# Side-chain changes in a minibinder against a Natronococcus cupin

The target is a cupin from Natronococcus.

Target sequence: MTDPVVRSSDNVEYEPVDAADGLEKGVLIDESHGAPNFAIRRFTLAAGAEVPEHTNEVEHEQYVLEGTYVVGIGDEEFEVEAGDSLLIPAGTVHWYRNEGDEPGAFLCAVPNGDDEIELLE

Starting binder: NLSREEVEALLEGYEEGTTPRQRYMRAAMRRHIALLRKYRRGESTPAEDAERERLHRLTHDYFAQI

Here is the predicted structure of the unmutated complex.
């Protein structure tokens, strides 16, 4: 569980996300690689793609890698661009919309399923 | 007979080019969010709170993809 890991970008498999057409996900490092506390994922958001409104049980910390797109968080909308950082609090309604002609991409860190860890306490 | 409100809800859930599973899960999440907003306003009933929790469990893994 504690061994160091370095993964080449060539070894990351990207898969379409069924919940949102035009969104692809690559798991960079997560629990299957021995990370005990959180996962880092990379998403690509195609030009014209929309991720529908949803909530997640855990918070999401994001860093925008490419493009310019809109993120709805709670009752607010934010236009984000490469270099921006975001916090989406746990349980907060959010969505994404890429109305531009270029793809977007972002890193997303999420904690592991903390409910099981908290119950041990 | 469906009410006007019920017909509008069904049409709002339809998206061109989506699969039945996508439509089902998006509709379930939309309902979950509606009940969550009601709960946060202090306007939900115990039955609505139970349905909100059921919809949370139903949709959790699907939307955890994101």
């Amino acid at each position: 569980m504690t061994d160091p890991v370095v993964r080449s970008s060539d070894n990351v498999e990207y898969e379409p996300v069924d919940a949102a057409d035009g969104l692809e996900k690559g798991v960079l490092i997560d629990e299957s690689h021995g990370a005990p506390n959180f996962a880092i994922r990379r998403f690509t958001l195609a030009a014209g793609a929309e991720v529908p409104e949803h909530t997640n049980e855990v918070e999401h910390e994001q860093y925008v890698l490419e493009g310019t797109y809109v993120v709805g968080i709670g009752d607010e909308e934010f236009e984000v661009e490469a270099g921006d950082s975001l916090l989406i609090p746990a349980g907060t309604v959010h969505w994404y919309r890429n109305e531009g002609d270029e793809p977007g991409a972002f890193l997303c860190a999420v904690p592991n399923g903390d409910d099981e860890i908290e119950l041990l306490e | 007979n469906l009410s006007r409100e019920e017909v509008e809800a069904l049409l709002e859930g339809y998206e061109e080019g989506t699969t039945p599973r996508q439509r089902y899960m998006r509709a379930a999440m939309r309902r979950h969010i509606a009940l969550l907003r009601k709960y946060r306003r202090g306007e939900s009933t115990p039955a609505e709170d139970a349905e909100r929790e059921r919809l949370h469990r139903l949709t959790h893994d699907y939307f955890a993809q994101i």

All structures and binding outcomes described here are computed rather than measured.

## Arg26 to Tyr, His60 to Arg

Binder Arg26 hydrogen-bonds to the target's Ala19 backbone and touches its Pro52, while binder His60 hydrogen-bonds to target Glu57. Predicted affinity improves after both changes, and this variant becomes the working design. Tyr26 keeps the old contacts and also rests against target Ala19, and Arg60 forms a salt bridge with target Glu57. Fuller packing, charge pairing or both may contribute.

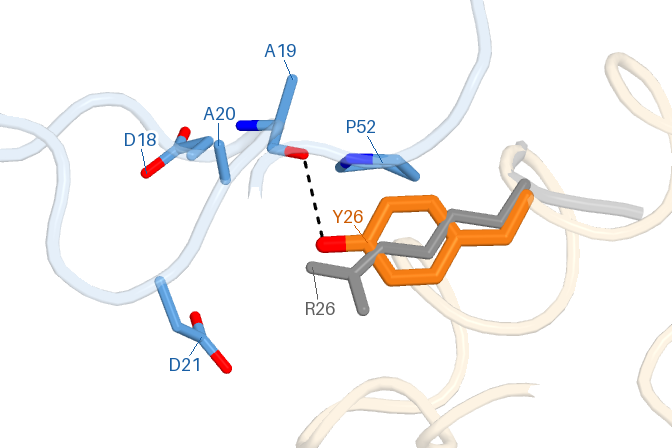
Arg26 to Tyr near target Ala19 and Pro52, with the old side chain gray, the new orange and target residues blue. Each close-up shows one of several predicted models, with close polar atoms joined by dashes; the discussion ignores those that don't recur across predictions.

## Ile33 to Lys, Glu53 to Lys, Tyr62 to Ile

Binder Ile33 lies against target Glu53, His54 and Val93, and Tyr62 against target Asp18 and Ala19; the binder's own Glu53 has no lasting contact. These changes are predicted to hurt binding badly. No reliable pose emerges, but burying a charge at 33 or losing the ring at 62 could be responsible.

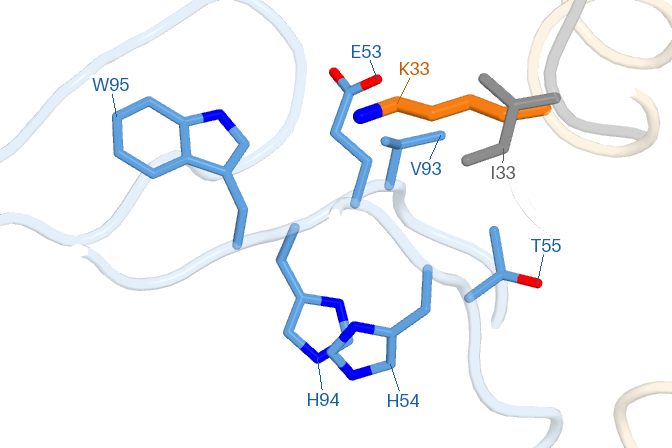
Ile33 to Lys, overlaid on the earlier pose, near target Glu53, His54 and Val93.

## Glu15 to Asn, Glu53 to Phe, Gln65 to Trp

Binder Glu15 and Glu53 lack stable target partners, whereas Gln65 touches target Val17 and hydrogen-bonds with target Asp18 and Lys25. In prediction, the variant performs about on par with the working design, which is retained. The pose shifts and Trp65 meets target Arg41 and Val110, perhaps offsetting the lost contacts.

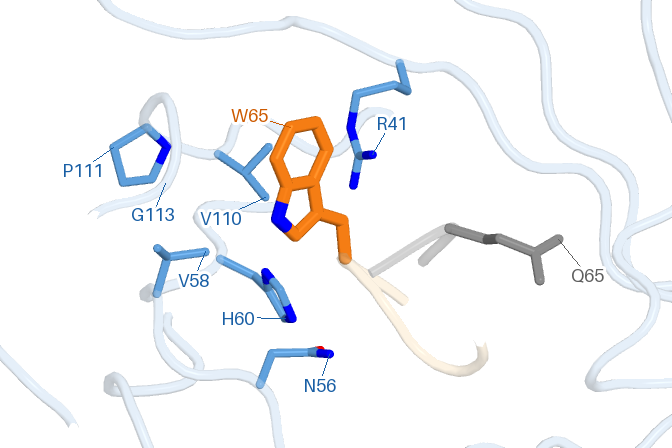
Gln65 to Trp near target Arg41 and Val110, with the old binder overlaid on the new pose.

## Glu15 to Asp, Arg37 to Tyr, Gln65 to Leu

Binder Arg37 forms a salt bridge with target Glu53, Gln65 holds the target's Asp18 backbone, and Glu15 is unengaged. Introducing these changes lowers predicted affinity. Tyr37 touches target Val93 and Leu65 target Val110, but this nonpolar contact apparently cannot replace the lost polar bonds.

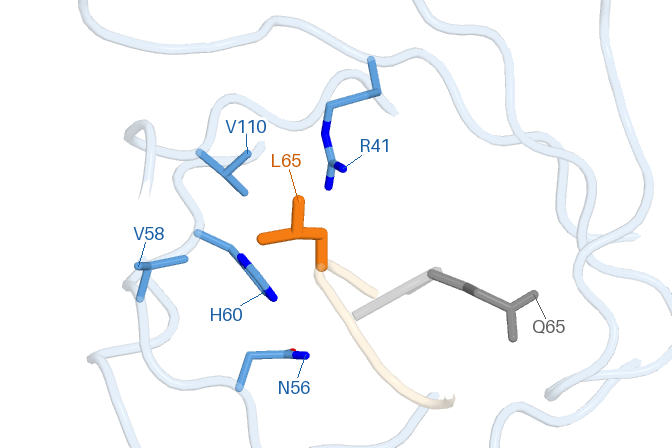
Gln65 to Leu near target Arg41 and Val110, with the old binder overlaid on the new pose.

## Tyr26 to Phe, Arg40 to Gln

Binder Tyr26 and Arg40 hydrogen-bond to the target backbone at Ala19 and Gly91, respectively. The variant is a predicted regression from the working design. Phe26 preserves the ring contacts but has no hydroxyl to bond with, and the shorter Gln40 loses its partner. Either loss may matter, as may that of binder His56's hydrogen bond to target Glu57.

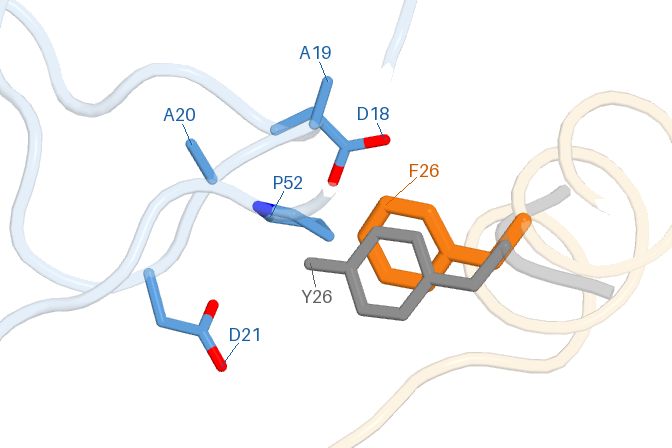
Tyr26 to Phe near target Ala19 and Pro52.

## Ile33 to Lys, Arg60 to His, Phe63 to Tyr

Binder Ile33 and Phe63 both rest on target His54, and Arg60 pairs with target Glu57. The combination is expected to be highly detrimental to binding. The binder cannot be placed with confidence. Lys33 is again suspect, although removing the charge at 60 and adding a hydroxyl at 63 confound the comparison.

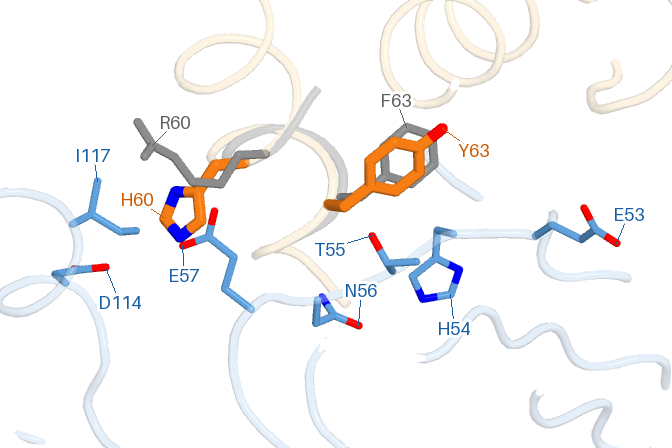
Phe63 to Tyr and Arg60 to His near target His54, Asn56 and Glu57.

## Leu36 to Trp, Tyr62 to Leu, Gln65 to Asn

Binder Leu36 grazes target Thr55, Gly91 and Val93, while Tyr62 and Gln65 hydrogen-bond to the target's Asp18 backbone. Predicted affinity after these changes is greatly reduced. Without a dependable pose the cause is conjectural: the shorter side chains may release that target loop, or tryptophan may crowd the interface.

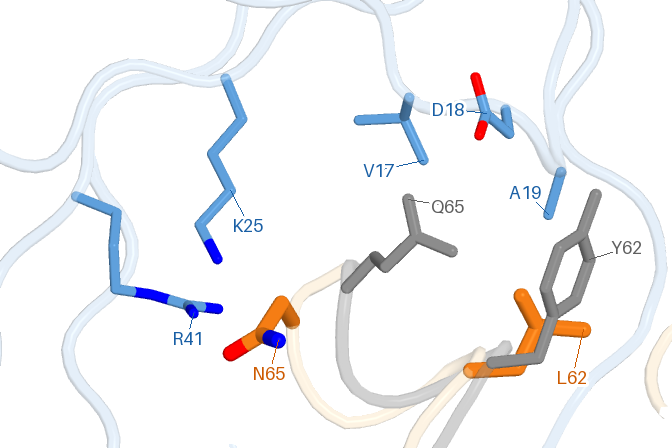
Gln65 to Asn and Tyr62 to Leu near target Val17, Asp18 and Ala19.

## Arg21 to Gln, Met29 to Leu, Ile33 to Met

Binder Arg21 pairs with target Asp18, Met29 touches target His54, and Ile33 spans target Glu53, His54 and Val93. Together, the changes severely hurt modelled binding. Leu29 keeps its contact, but Gln21 disengages and Met33 moves to target Thr55. Binder Arg37 and Arg40 also lose their bonds, suggesting that the second helix fits less well.

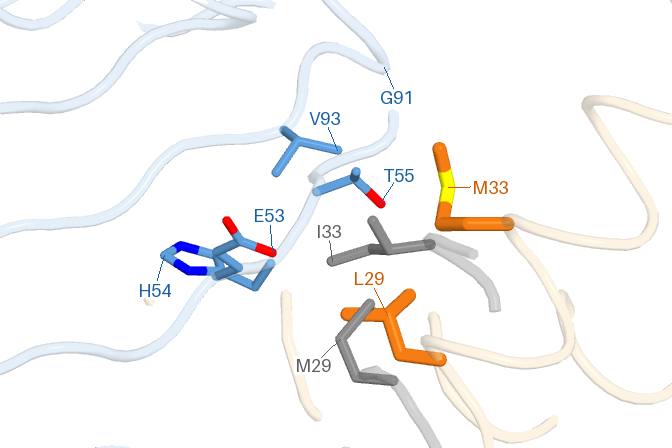
Ile33 to Met and Met29 to Leu near target His54, Thr55 and Val93.

## Gln22 to Arg, Leu36 to Ile, Tyr62 to Arg

Binder Gln22 hydrogen-bonds to target Asp18 and Asp21, Tyr62 covers target Asp18 and Ala19, and Leu36 makes only glancing contact. The variant is predicted to perform far worse than the working design. Its pose is uncertain, as in both earlier variants lacking Tyr62, which suggests that this tyrosine matters.

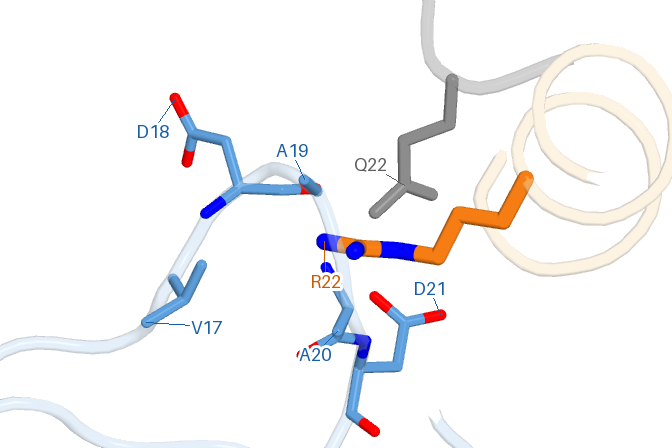
Gln22 to Arg, overlaid on the earlier pose, near target Asp18 and Asp21.

## Leu2 to Pro, Leu11 to Arg, Tyr39 to Arg

None of these binder residues consistently touches the target. Introducing the changes raises predicted affinity, and all three enter the working design. The contacts do not explain this: the new residues find no stable partners, and binder Arg40 loses its bond to target Gly91. Added positive charge may suit the acidic target.

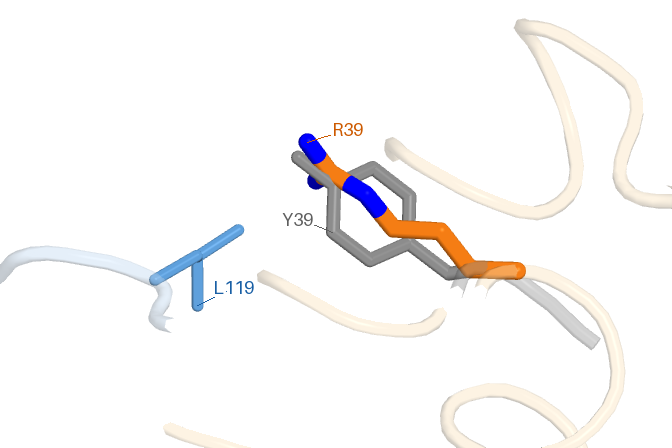
Tyr39 to Arg with target Leu119.

## Thr18 to Asn, Gln65 to Glu

Binder Thr18 hydrogen-bonds to target Asp21, and Gln65 engages target Val17, Asp18 and Lys25. The computed result is a regression from the working design. Asn18 only brushes its partner, and Glu65 retains just its backbone bond to target Lys25. Unlike glutamine, a glutamate side chain cannot donate a hydrogen bond to a backbone carbonyl, which may contribute.

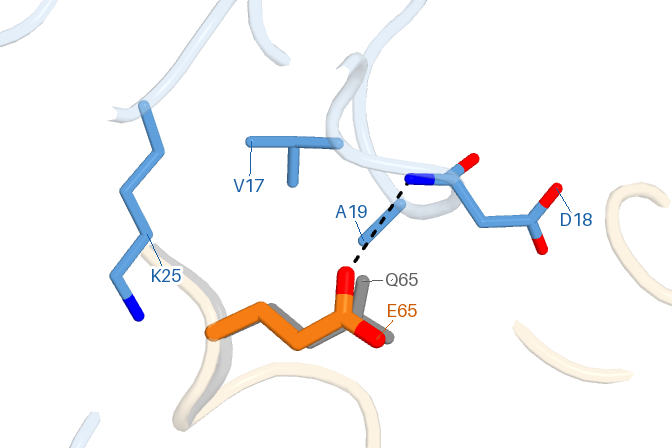
Gln65 to Glu near target Val17, Asp18 and Lys25.

## Arg21 to Val, Arg60 to Met, Ile66 to Val

Binder Arg21 and Arg60 pair with target Asp18 and Glu57, while Ile66 nestles against target Ala19, Leu23 and His54. These changes are expected to be detrimental to binding. Both salt bridges disappear, although Met60 still touches its partner, and the smaller Val66 misses target Ala19. Lost charge and looser packing are both plausible causes.

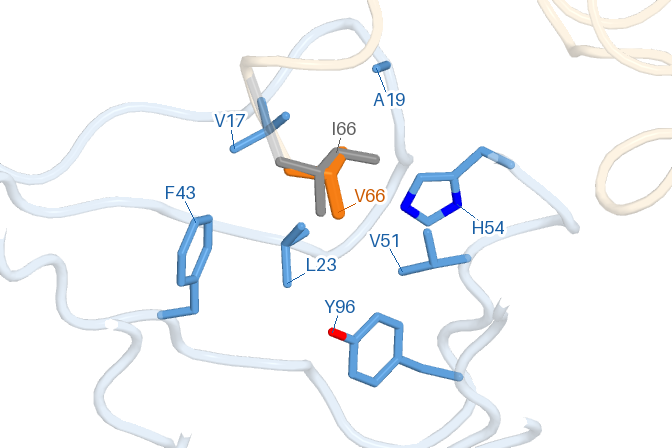
Ile66 to Val near target Ala19, Leu23 and His54.

## Arg21 to Met, Ile33 to Leu, Gln65 to Leu

Binder Arg21 and Gln65 both bond to target Asp18, and Ile33 covers target Glu53, His54 and Val93. Predicted affinity falls sharply after the changes. Both bonds to target Asp18 vanish, and Leu33 loses target His54. Position 33 may therefore need isoleucine's branching as well as its hydrophobicity.

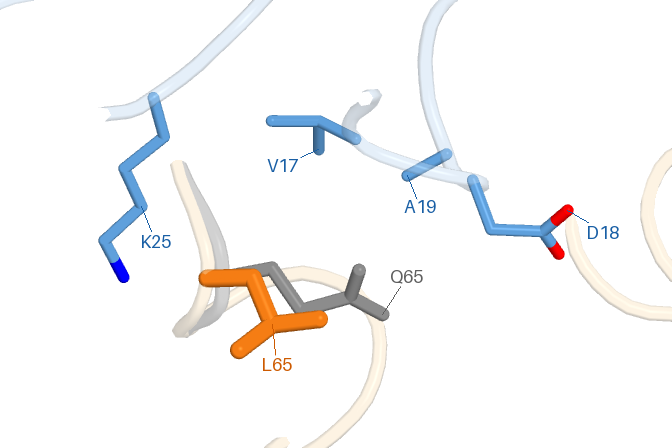
Gln65 to Leu near target Val17, Asp18 and Lys25.

## Arg57 to Val, Arg60 to Lys

Binder Arg57 leans on target Ile117, and Arg60 pairs with target Glu57. The changes leave predicted binding essentially unaltered and are not carried forward. Val57 loses its contact while Lys60 preserves the salt bridge, suggesting that the former is dispensable and that either cation serves at 60.

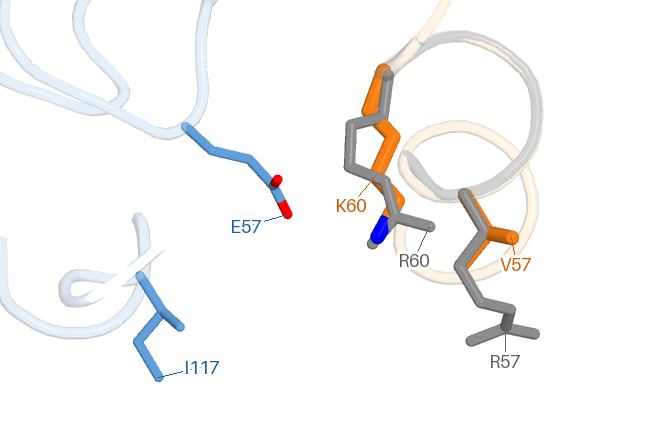
Arg60 to Lys and Arg57 to Val near target Glu57 and Ile117.

## Gln22 to Arg, His32 to Glu

Binder Gln22 hydrogen-bonds to target Asp21 and the target's Asp18 backbone; His32 skims target Thr55. The variant is predicted to outperform the working design and replaces it. Arg22 keeps the backbone bond, lies along target Ala19 and Ala20, and forms a salt bridge with target Asp21. Glu32 stays peripheral, while binder Leu36, Arg39 and Arg40 now reach target Glu121. Arg22 seems the likelier contributor, so its earlier poor showing probably reflects the accompanying changes.

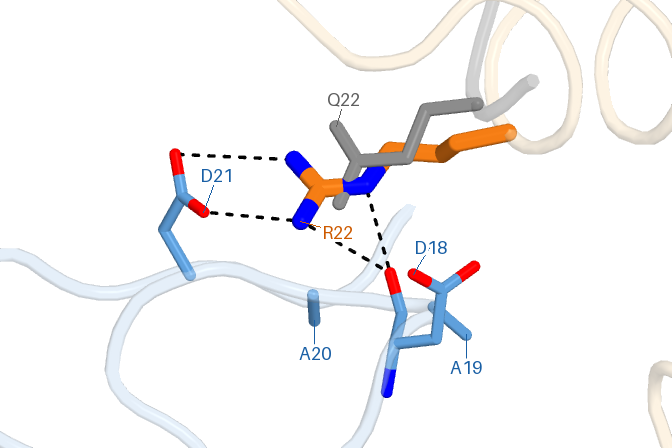
Gln22 to Arg near target Asp18, Ala19, Ala20 and Asp21.

## Arg39 to Ile, Arg57 to Val, Phe63 to Met

Binder Arg39 now forms a salt bridge with target Glu121, Arg57 touches target Ile117, and Phe63 rests on target His54. Introducing these changes greatly lowers predicted affinity. The pose shifts, and Ile39 and Val57 disengage, though Met63 keeps its contacts. Since Val57 is tolerated alongside Lys60, the lost salt bridge or aromatic ring is the likelier cause.

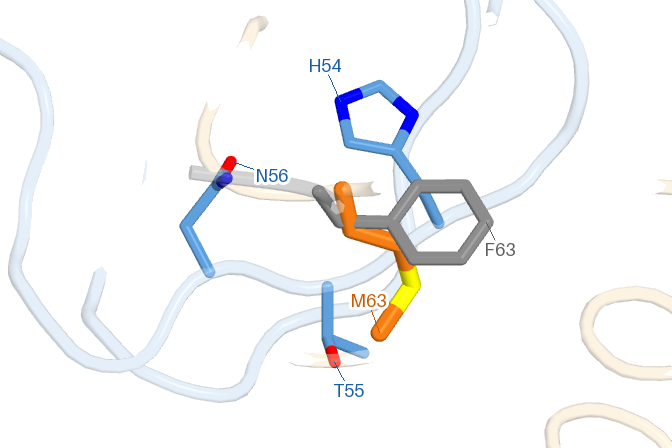
Phe63 to Met near target His54, Thr55 and Asn56.

## Arg39 to Tyr, Gln65 to Glu

Binder Arg39 pairs with target Glu121, and Gln65 holds the target loop from Val17 to Ala19. The prediction is a large regression from the working design. Glu65 gains a salt bridge with target Lys25 but releases the loop, and binder positions 36, 39 and 40 lose target Glu121. One new ion pair apparently cannot offset both losses.

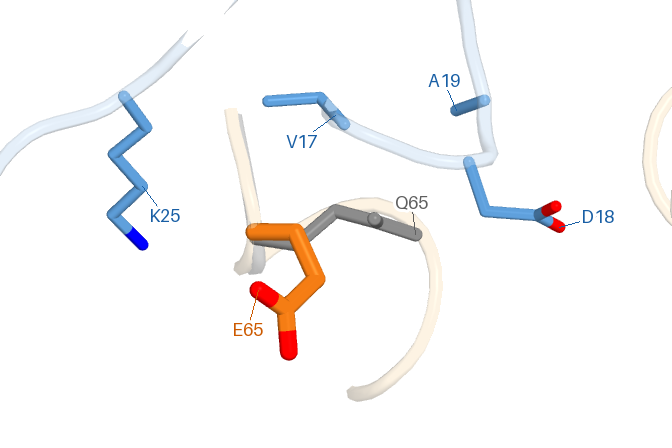
Gln65 to Glu near target Asp18, Ala19 and Lys25.

## Arg39 to Val, Arg52 to Met, Phe63 to His

Binder Arg39 and Arg52 both pair with target Glu121, Arg52 also contacts target Leu119 and Leu120, and Phe63 rests on target His54. The changes are expected to be strongly detrimental to binding. His63 adds a hydrogen bond to the target's Thr55 backbone, but Val39 and Met52 release the target's C-terminal tail, which plausibly outweighs it.

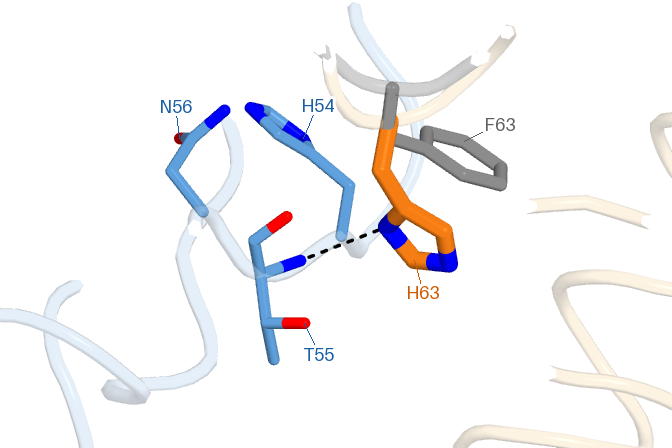
Phe63 to His near target His54, Thr55 and Asn56.

## The resulting design and the target's preferences

The best design overall carries Leu2 to Pro, Leu11 to Arg, Gln22 to Arg, Arg26 to Tyr, His32 to Glu, Tyr39 to Arg and His60 to Arg. It is predicted to bind far better than the starting binder, with a confidently modelled interface.

Final binder: NPSREEVEALREGYEEGTTPRRRYMYAAMRREIALLRKRRRGESTPAEDAERERLHRLTRDYFAQI

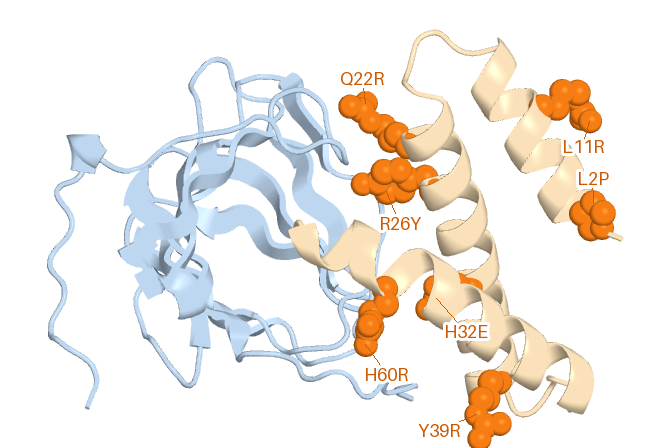
The final complex, with the target pale blue, the binder pale orange and side chains that differ from the start as orange spheres.

The predictions favor positive side chains facing the target's acidic loops: binder Arg22 at target Asp21, Arg37 at target Glu53, arginine or lysine at 60 for target Glu57, and Arg39 and Arg52 at target Glu121. They also favor hydrogen-bond donors that fit closely along the target's Val17 to Ala19 stretch, namely binder Tyr26, Tyr62 and Gln65. Around target His54, they favor the hydrophobic cluster of binder Met29, Ile33, Phe63 and Ile66.

Because every variant combines changes, these individual roles remain inferences. The predictions weigh most heavily against replacing binder Ile33, Tyr62, Phe63 or the engaged Arg39, since every such variant fares far worse. They also discourage glutamate at binder position 65, and trading salt bridges to the target for neutral side chains.